The target is a DUF3791 domain-containing protein from the Terrabacteria group.

Target sequence: MTELEHRQIDFSVFVLYRLAERWNKSVPETYRILDKADALDGYLIPGYDMLHTLGSEYLINDVTDYVRDHGALV

Starting antibody Fv, numbered sequentially along each chain: VH: QVQLQQSGPRLVRPSQTLSLTCAISGDSVSNTDAAWNWIRQSPSRGLEWLGYTFYNGKWRNDYAVSVKSRITVNPDTSRNQFTLQLNSVTPEDTALYYCARLGTNGYFDYWGQGTLVTVSS VL: QSALTQPASVSGSPGQSITISCTGTSSEVYSMNYVSWYQQHPDKAPKVLLYYVSERVSGVSSRFSGSKSGNTASLTISGLQAEDQADYHCSSPDLEDGTVFGGGTKLTVL

In silico complex, binder last:
């Protein structure tokens, strides 16, 4: 696993836990919402280069908007 | 080479709106690998991030909690610049204002020359 | 609100090494992986030295190095020179704001 891939995974795990907190849901349920919207491979990983540089509040709101645009009720 | 050139007034009256402009050369305000930021500096508060505008297929904004109700940062693609608008200023908004580019490595790599803004009656 | 705590001032003699700390809250361990350091001379804009804790920006002297332990990042300047006299700021992404800066450290070279 490359250094970039480690950073992308750590970033995605960080976002997952912050979203679970924001949405007041369990981590597994939060993961299922992200997976259903294809948010990991469709958004977080492709966007890592800029998303990791932005603040957590923007990031959490932006991912929330992304999954809502893909049908999630959060 | 990227350069950021600031413009705007140096004196603003309390309750008025502070407006500053940052002109970009050597890059595009719509560059998807950069965010365009305003940062201010004062003796009492040090460096203080205010907000940014960023394009990733849509224009995105984020603002510091302390100024969120009063601030707007807007891109202007036709002039390749971005602006700060801070409403209802008080003497506590007196500071040296910088525009800065945030790149993909997570640091501010290019800064404007700074504009000292005094809010006074 | 998260704050990054830096000492207000540090001093050293030419040729010595000095270290400036930047401490976040315990809830910011992840964000502290993205600490950047800036040097600011009087009447100048800040200039980035390090990012990702320890990565030097191209053209920055190897006399500047960075490290992290837990929620504390450190900038070390070895072989101190007169032109190193400046203010030094750390920054990181923040939980509520886009970026947070430390209060700054004034380095005096005696």
């Amino acid at each position: 696993m490359t250094e970039l891939e480690h950073r992308q995974i750590d970033f995605s795990v960080f976002v997952l836990y912050r979203l679970a907190e924001r949405w007041n849901k369990s981590v597994p349920e939060t993961y299922r919402i992200l997976d259903k919207a294809d948010a990991l491979d469709g958004y977080l990983i492709p966007g890592y280069d800029m998303l990791h540089t932005l603040g957590s509040e923007y990031l959490i709101n932006d991912v929330t908007d992304y999954v809502r645009d893909h049908g999630a009720l959060v | 080479q990227v350069q950021l050139q600031q413009s705007g007034p140096r004196l603003v009256r309390p309750s008025q709106t502070l407006s500053l402009t940052c002109a970009i050369s050597g890059d595009s305000v719509s560059n998807t690998d950069a965010a365009w930021n305003w940062i201010r500096q004062s003796p009492s508060r040090g460096l203080e991030w205010l907000g940014y505008t960023f394009y990733n297929g849509k224009w995105r904004n984020d603002y510091a909690v302390s100024v969120k109700s009063r601030i707007t940062v807007n891109p202007d693609t036709s002039r390749n610049q971005f602006t700060l608008q801070l409403n209802s200023v008080t003497p506590e908004d007196t500071a040296l204002y910088y525009c800065a580019r945030l790149g993909t490595n997570g640091y501010f790599d290019y800064w404007g020359q700074g504009t000292l803004v005094t809010v006074s009656s | 609100q998260s704050a990054l705590t830096q000492p207000a001032s540090v001093s050293g003699s030419p040729g010595q090494s000095i270290t400036i700390s930047c401490t976040g809250t315990s809830s910011e361990v992840y964000s502290m992986n993205y600490v950047s350091w800036y040097q600011q001379h009087p009447d100048k804009a800040p200039k980035v030295l390090l990012y990702y804790v320890s990565e030097r920006v191209s053209g920055v002297s190897s006399r500047f190095s960075g490290s992290k332990s837990g929620n504390t990042a450190s900038l070390t300047i070895s072989g101190l020179q007169a032109e190193d006299q400046a203010d030094y700021h750390c920054s990181s992404p923040d939980l509520e704001d886009g970026t947070v800066f430390g209060g700054g450290t004034k380095l005096t070279v005696l």

All structures and binding outcomes here are computed predictions, untested by measurement.

What happens when light Y30->R and light L95->F are made together?

Prediction: The variant scores below the starting design, which remains the baseline. Light Y30 lies against target D10, F11 and F14, while light L95 shares a backbone hydrogen bond with target E57. Arginine may suit the two phenylalanines less well than tyrosine does, but the variant has no reliable modelled pose, and neither change is isolated.

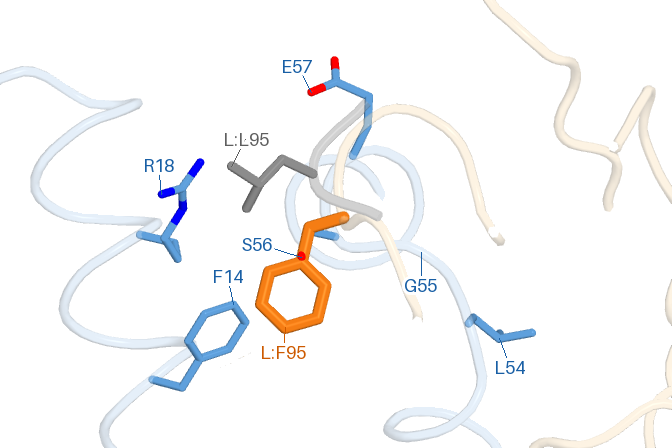
Light L95->F, overlaid on the baseline pose near target F14, R18 and E57, with the old side chain gray, the new one orange and target residues blue. Here and below, any dashes link polar atoms that lie close in one sampled model; some don't hold up in repeat predictions, and the text doesn't count them.

How does heavy A35->L fare with heavy N105->E?

Prediction: There is a large predicted loss. Heavy A35 only grazes target M50 and L54, and heavy N105 grazes target T53. Added bulk or charge may be hard to accommodate here, though no dependable structure shows how.

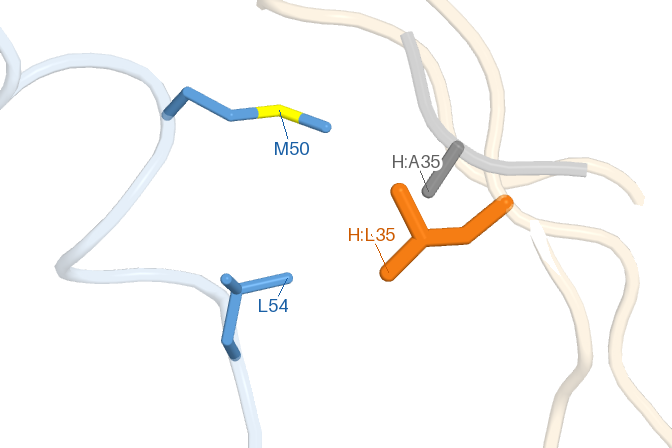
Heavy A35->L beside target M50 and L54.

What is the effect of heavy G106->L plus light Y34->T?

Prediction: The pair is expected to reduce affinity greatly. Light Y34 hydrogen-bonds to target Y48 and rests on target H52, while heavy G106 brushes target T53. The new pose is uncertain, but threonine may fall short of those partners, and leucine may crowd a space that glycine fits.

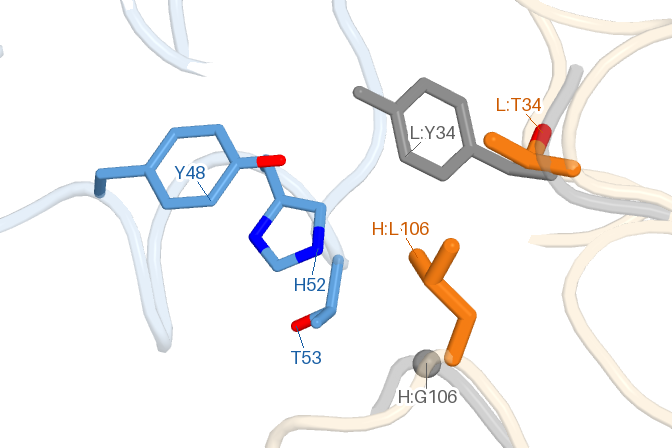
Heavy G106->L and light Y34->T with target Y48, H52 and T53.

What about heavy G106->K with light D94->G?

Prediction: This variant scores far below the baseline and cannot be placed confidently. Light D94 bonds to target S56 through its backbone, which glycine could also do. That casts suspicion on the long, charged lysine near target T53, without proving it responsible.

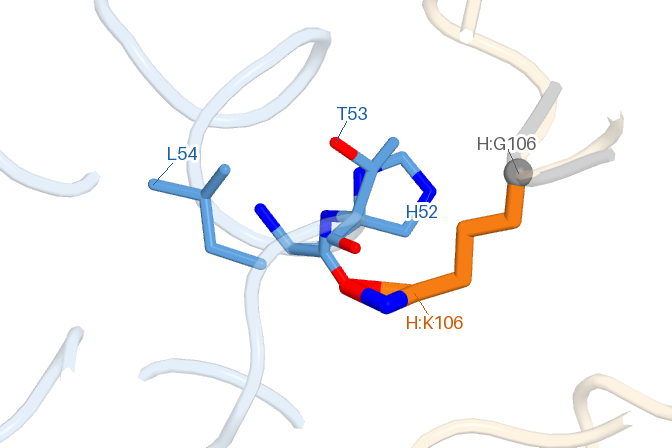
Heavy G106->K near target H52, T53 and L54.

How do heavy G103->Y and light E96->V affect the design?

Prediction: Predicted binding is essentially unchanged, and the baseline stays. Heavy G103 skims target M50 and T53, and the tyrosine skims only T53. Light 96 stays at the fringe of target E57 either way. Heavy F54 picks up target Y58, but both changed positions appear peripheral.

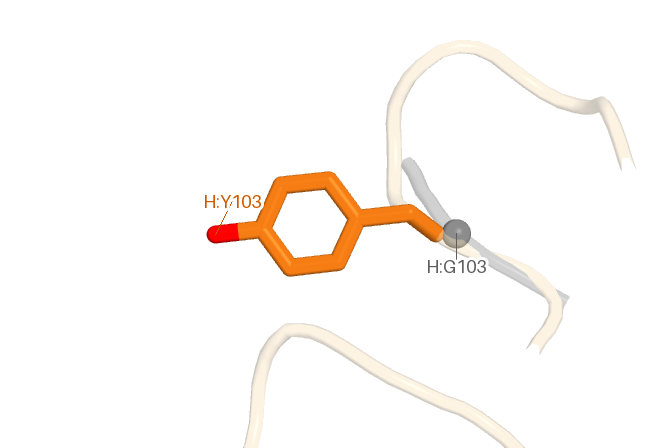
Heavy G103->Y, with no target residue near enough to draw.

What follows from heavy A34->V and light D94->N?

Prediction: The predicted effect is negative. Valine adds a branched side chain where heavy A34 just reaches target M50, and asparagine removes a charge where the light backbone meets target S56. With no trustworthy pose, the contacts leave this loss unexplained.

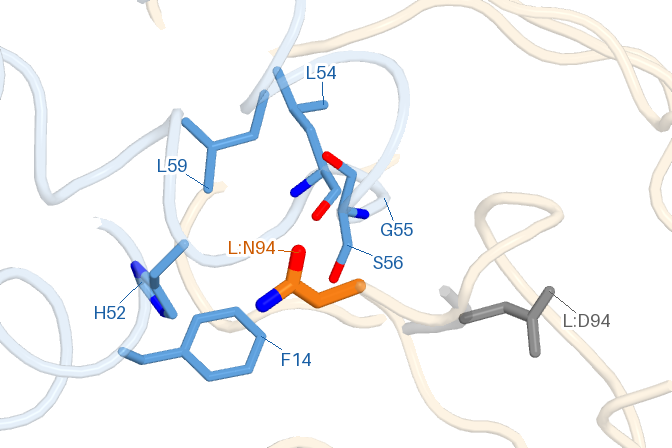
Light D94->N, overlaid on the baseline pose near target F14, H52, G55 and S56.

What does heavy A35->L do alone?

Prediction: Predicted binding is sharply reduced. Replacing the alanine at the edge of target M50 and L54 leaves no reliable pose. In this background, leucine is enough for a large loss without heavy N105->E, despite its hydrophobic neighbours.

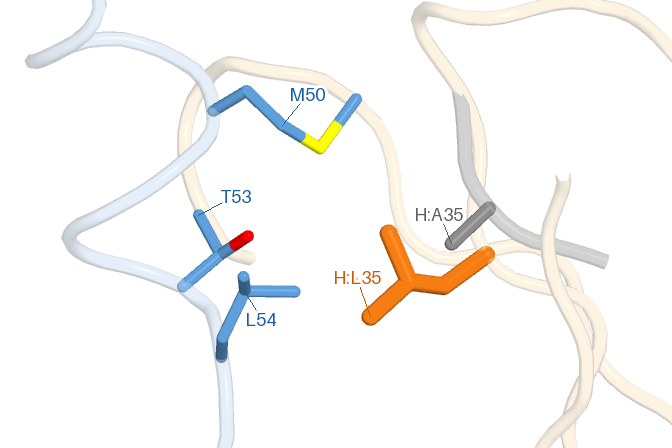
Heavy A35->L with target M50, T53 and L54.

Where do heavy R60->N and heavy L102->Q leave the design?

Prediction: It scores far below the baseline. Heavy R60 forms a salt bridge with target D62 and leans on target Y58, while heavy L102 sits against target T53. Short, neutral asparagine cannot keep that bridge, and glutamine makes a nonpolar side chain polar. Either could matter, and the new arrangement is unresolved.

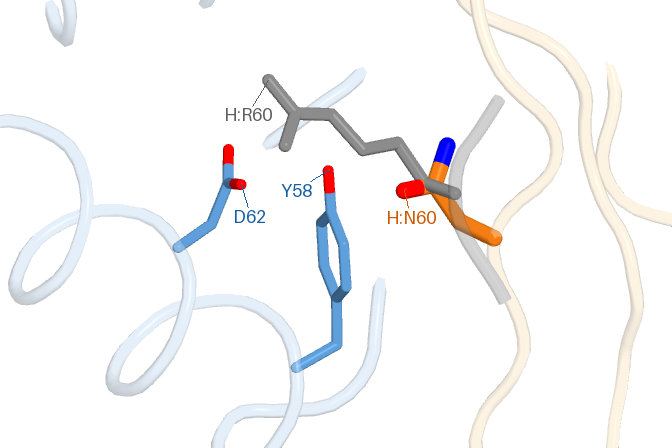
Heavy R60->N beside target Y58 and D62.

What if heavy A35->L is combined with light D94->G?

Prediction: The result is a large predicted gain, and both changes enter the baseline. Heavy L35 now packs against target M50, and light G94 keeps the backbone bond to target S56. Light E55 gains a salt bridge to target R7, while heavy F54 and T104 lose their packing on target M50, and heavy R60 its packing on target Y58.

Since leucine alone is strongly unfavorable, its effect depends on light 94. Perhaps glycine's flexibility, or the removal of aspartate, lets the antibody settle so that leucine fits. Light D94->G is not tried alone, so the gain belongs to the pair.

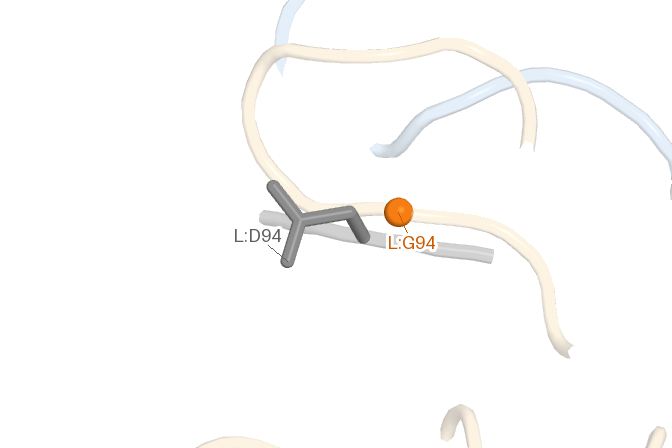
Light D94->G, with no target residue within drawing range.

How does this baseline respond to light L95->D?

Prediction: Predicted binding is improved, and the change is kept. Aspartate preserves leucine's backbone bond to target E57 and adds a salt bridge to target R18 and hydrogen bonds to target S56, including one between backbones. Heavy F54 also regains target M50. The new polar contacts plausibly outweigh the nearby like charge of target E57.

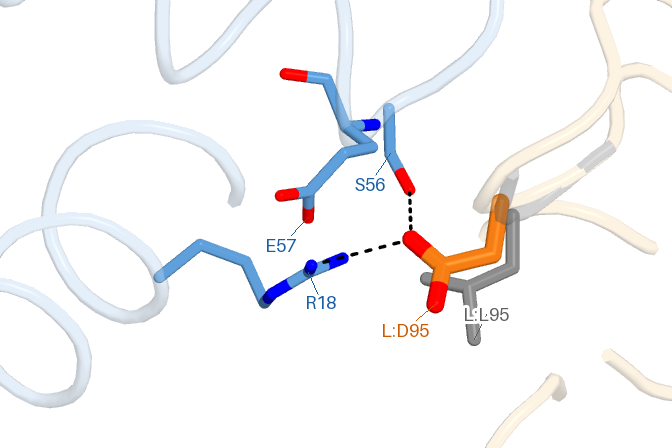
Light L95->D among target R18, S56 and E57.

What comes of heavy L102->I with light G98->Y?

Prediction: The predicted effect is strongly negative. Isoleucine reshapes the side chain that meets target T53, and tyrosine puts a ring where light G98 brushes target T53, L54 and G55. Crowding is a reasonable guess, but no firm pose supports it.

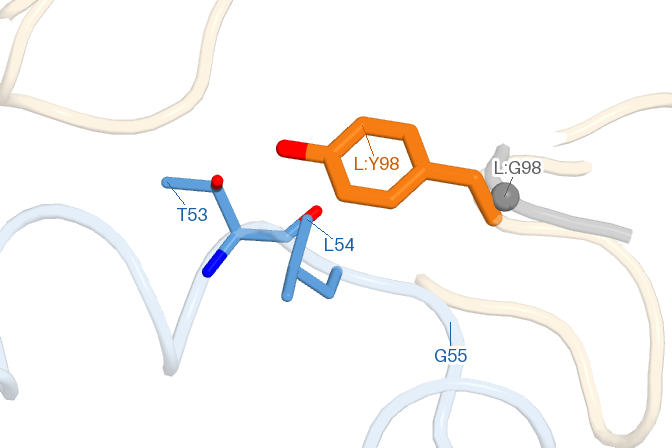
Light G98->Y, overlaid on the baseline pose beside target T53, L54 and G55.

How does a variant with heavy L35->F and light G98->S compare?

Prediction: It scores far below the baseline, and its placement is uncertain. Phenylalanine may be too large for leucine's spot on target M50, or even serine may be too much near target T53, L54 and G55. The pairing cannot separate these possibilities.

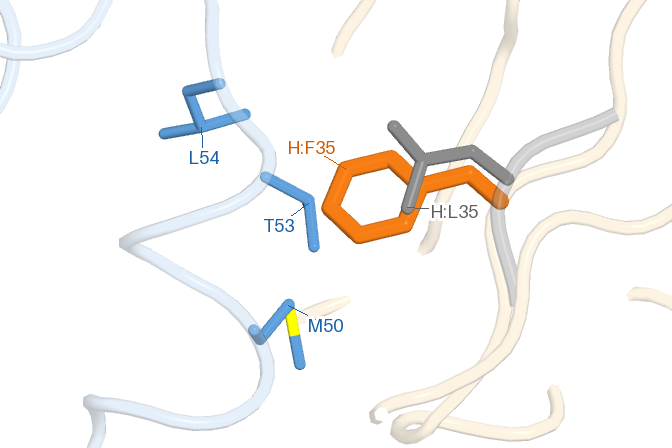
Heavy L35->F near target M50, T53 and L54.

What is the outcome of light Y34->M?

Prediction: Predicted binding is about the same, so tyrosine stays. Methionine keeps the packing on target H52 but gives up the hydrogen bond to target Y48. Light Y52 bonds to that residue instead, which may compensate. Heavy Y52 also loses its packing on target L54.

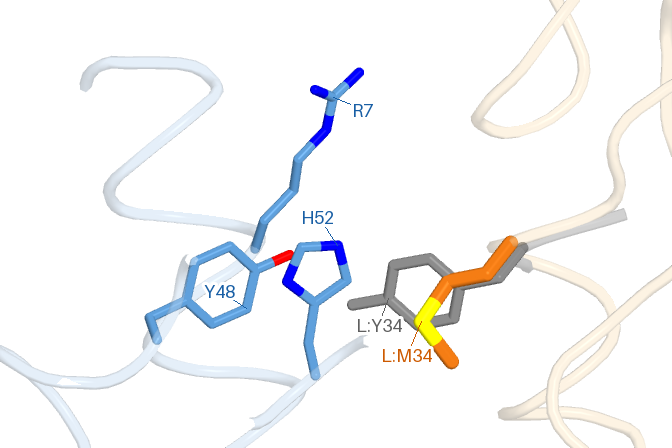
Light Y34->M with target R7, Y48 and H52.

What do heavy T104->I and light G98->L do together?

Prediction: They are expected to reduce affinity substantially. Heavy T104 rests on target D49 and makes a backbone hydrogen bond with target H52, whereas isoleucine only skims that region. Light L98 now presses on target L54, heavy L35 and Y52 add contacts there, and heavy R60 returns to target Y58. However, heavy R60 loses its salt bridge to target D62, and light G94 and D95 lose their backbone bonds to target S56. The extra packing seems a poor exchange for these polar anchors.

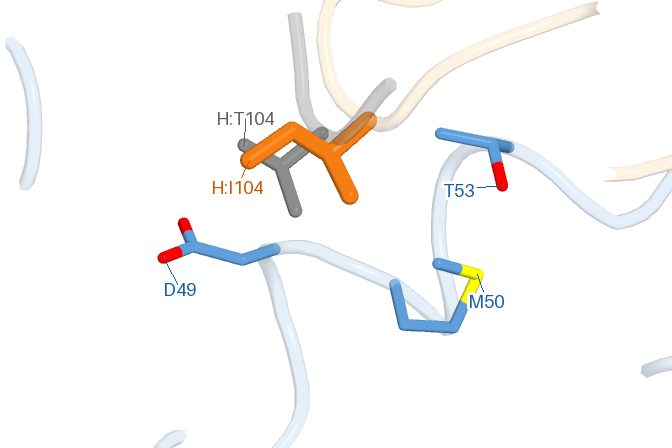
Heavy T104->I beside target D49, M50 and T53.

What results from light E28->D and light S31->Q?

Prediction: The variant scores above the baseline and replaces it. Neither original residue holds a steady contact with the target. Both new ones lie against target F14, and light D28 forms a salt bridge with target R18, although heavy F54 slips off target M50. Broader engagement of CDR-L1 probably explains the gain, with each change's share unknown.

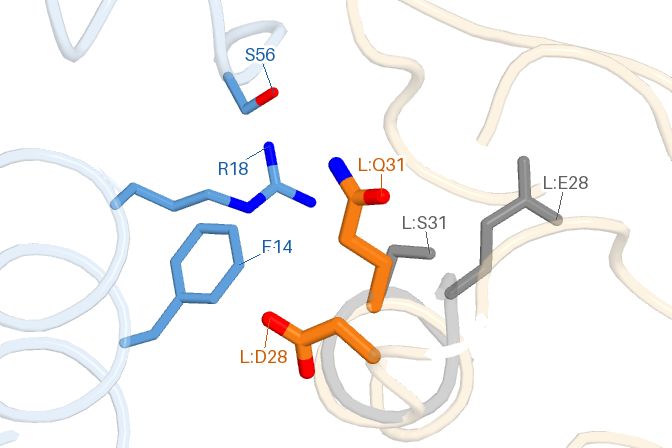
Light E28->D and S31->Q near target F14, R18 and S56, with the old binder overlaid on the new pose.

How does light S26->R fare alongside light D95->S?

Prediction: The predicted effect is roughly neutral, and neither change is kept. Light S26 grazes target R18, while the arginine finds no lasting partner. Light S95 retains the backbone bonds to target S56 and E57 but loses the salt bridge to target R18 and the additional bond to S56. Light D28 stops packing on target F14 but still pairs with R18, which may make a second acid dispensable.

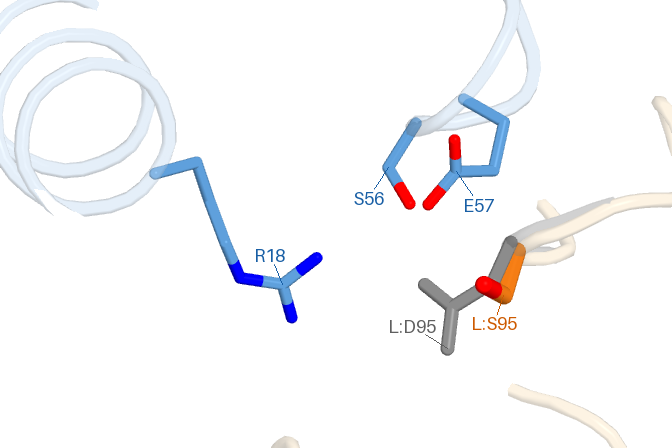
Light D95->S with target R18, S56 and E57.

The best design overall carries heavy A35->L and light E28->D, S31->Q, D94->G and L95->D. It scores far above the start and has a confidently modelled interface.

Final sequence: VH: QVQLQQSGPRLVRPSQTLSLTCAISGDSVSNTDALWNWIRQSPSRGLEWLGYTFYNGKWRNDYAVSVKSRITVNPDTSRNQFTLQLNSVTPEDTALYYCARLGTNGYFDYWGQGTLVTVSS VL: QSALTQPASVSGSPGQSITISCTGTSSDVYQMNYVSWYQQHPDKAPKVLLYYVSERVSGVSSRFSGSKSGNTASLTISGLQAEDQADYHCSSPGDEDGTVFGGGTKLTVL

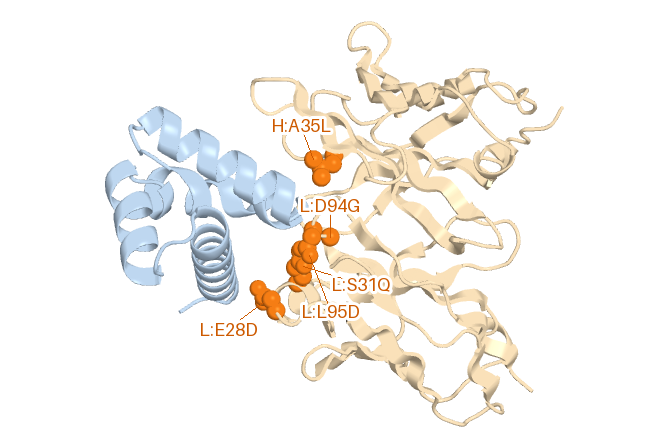
The whole final complex, with the target pale blue, the binder pale orange and side chains that differ from the start as orange spheres.

For this target, the predictions favor leucine at heavy 35 against target M50, provided glycine at light 94 accompanies it. They favor keeping the backbone of light 94 and 95 bonded to target S56 and E57, and matching the surrounding charges: an acid at light 28 or 95 for target R18, light E55 for target R7, and heavy R60 for target D62.

The favored packing places light Y30 and Q31 on target F14, aromatic heavy Y52 and F54 on target L54, heavy L102 on target T53, and heavy T104 on target D49. Target H52 takes a hydrogen bond from light Y52 and accepts either tyrosine or methionine at light 34.

The predictions argue against replacing the glycines at heavy 106 and light 98, putting phenylalanine at heavy 35, or trading polar anchors for hydrophobic bulk, although each of these cautions rests on paired changes.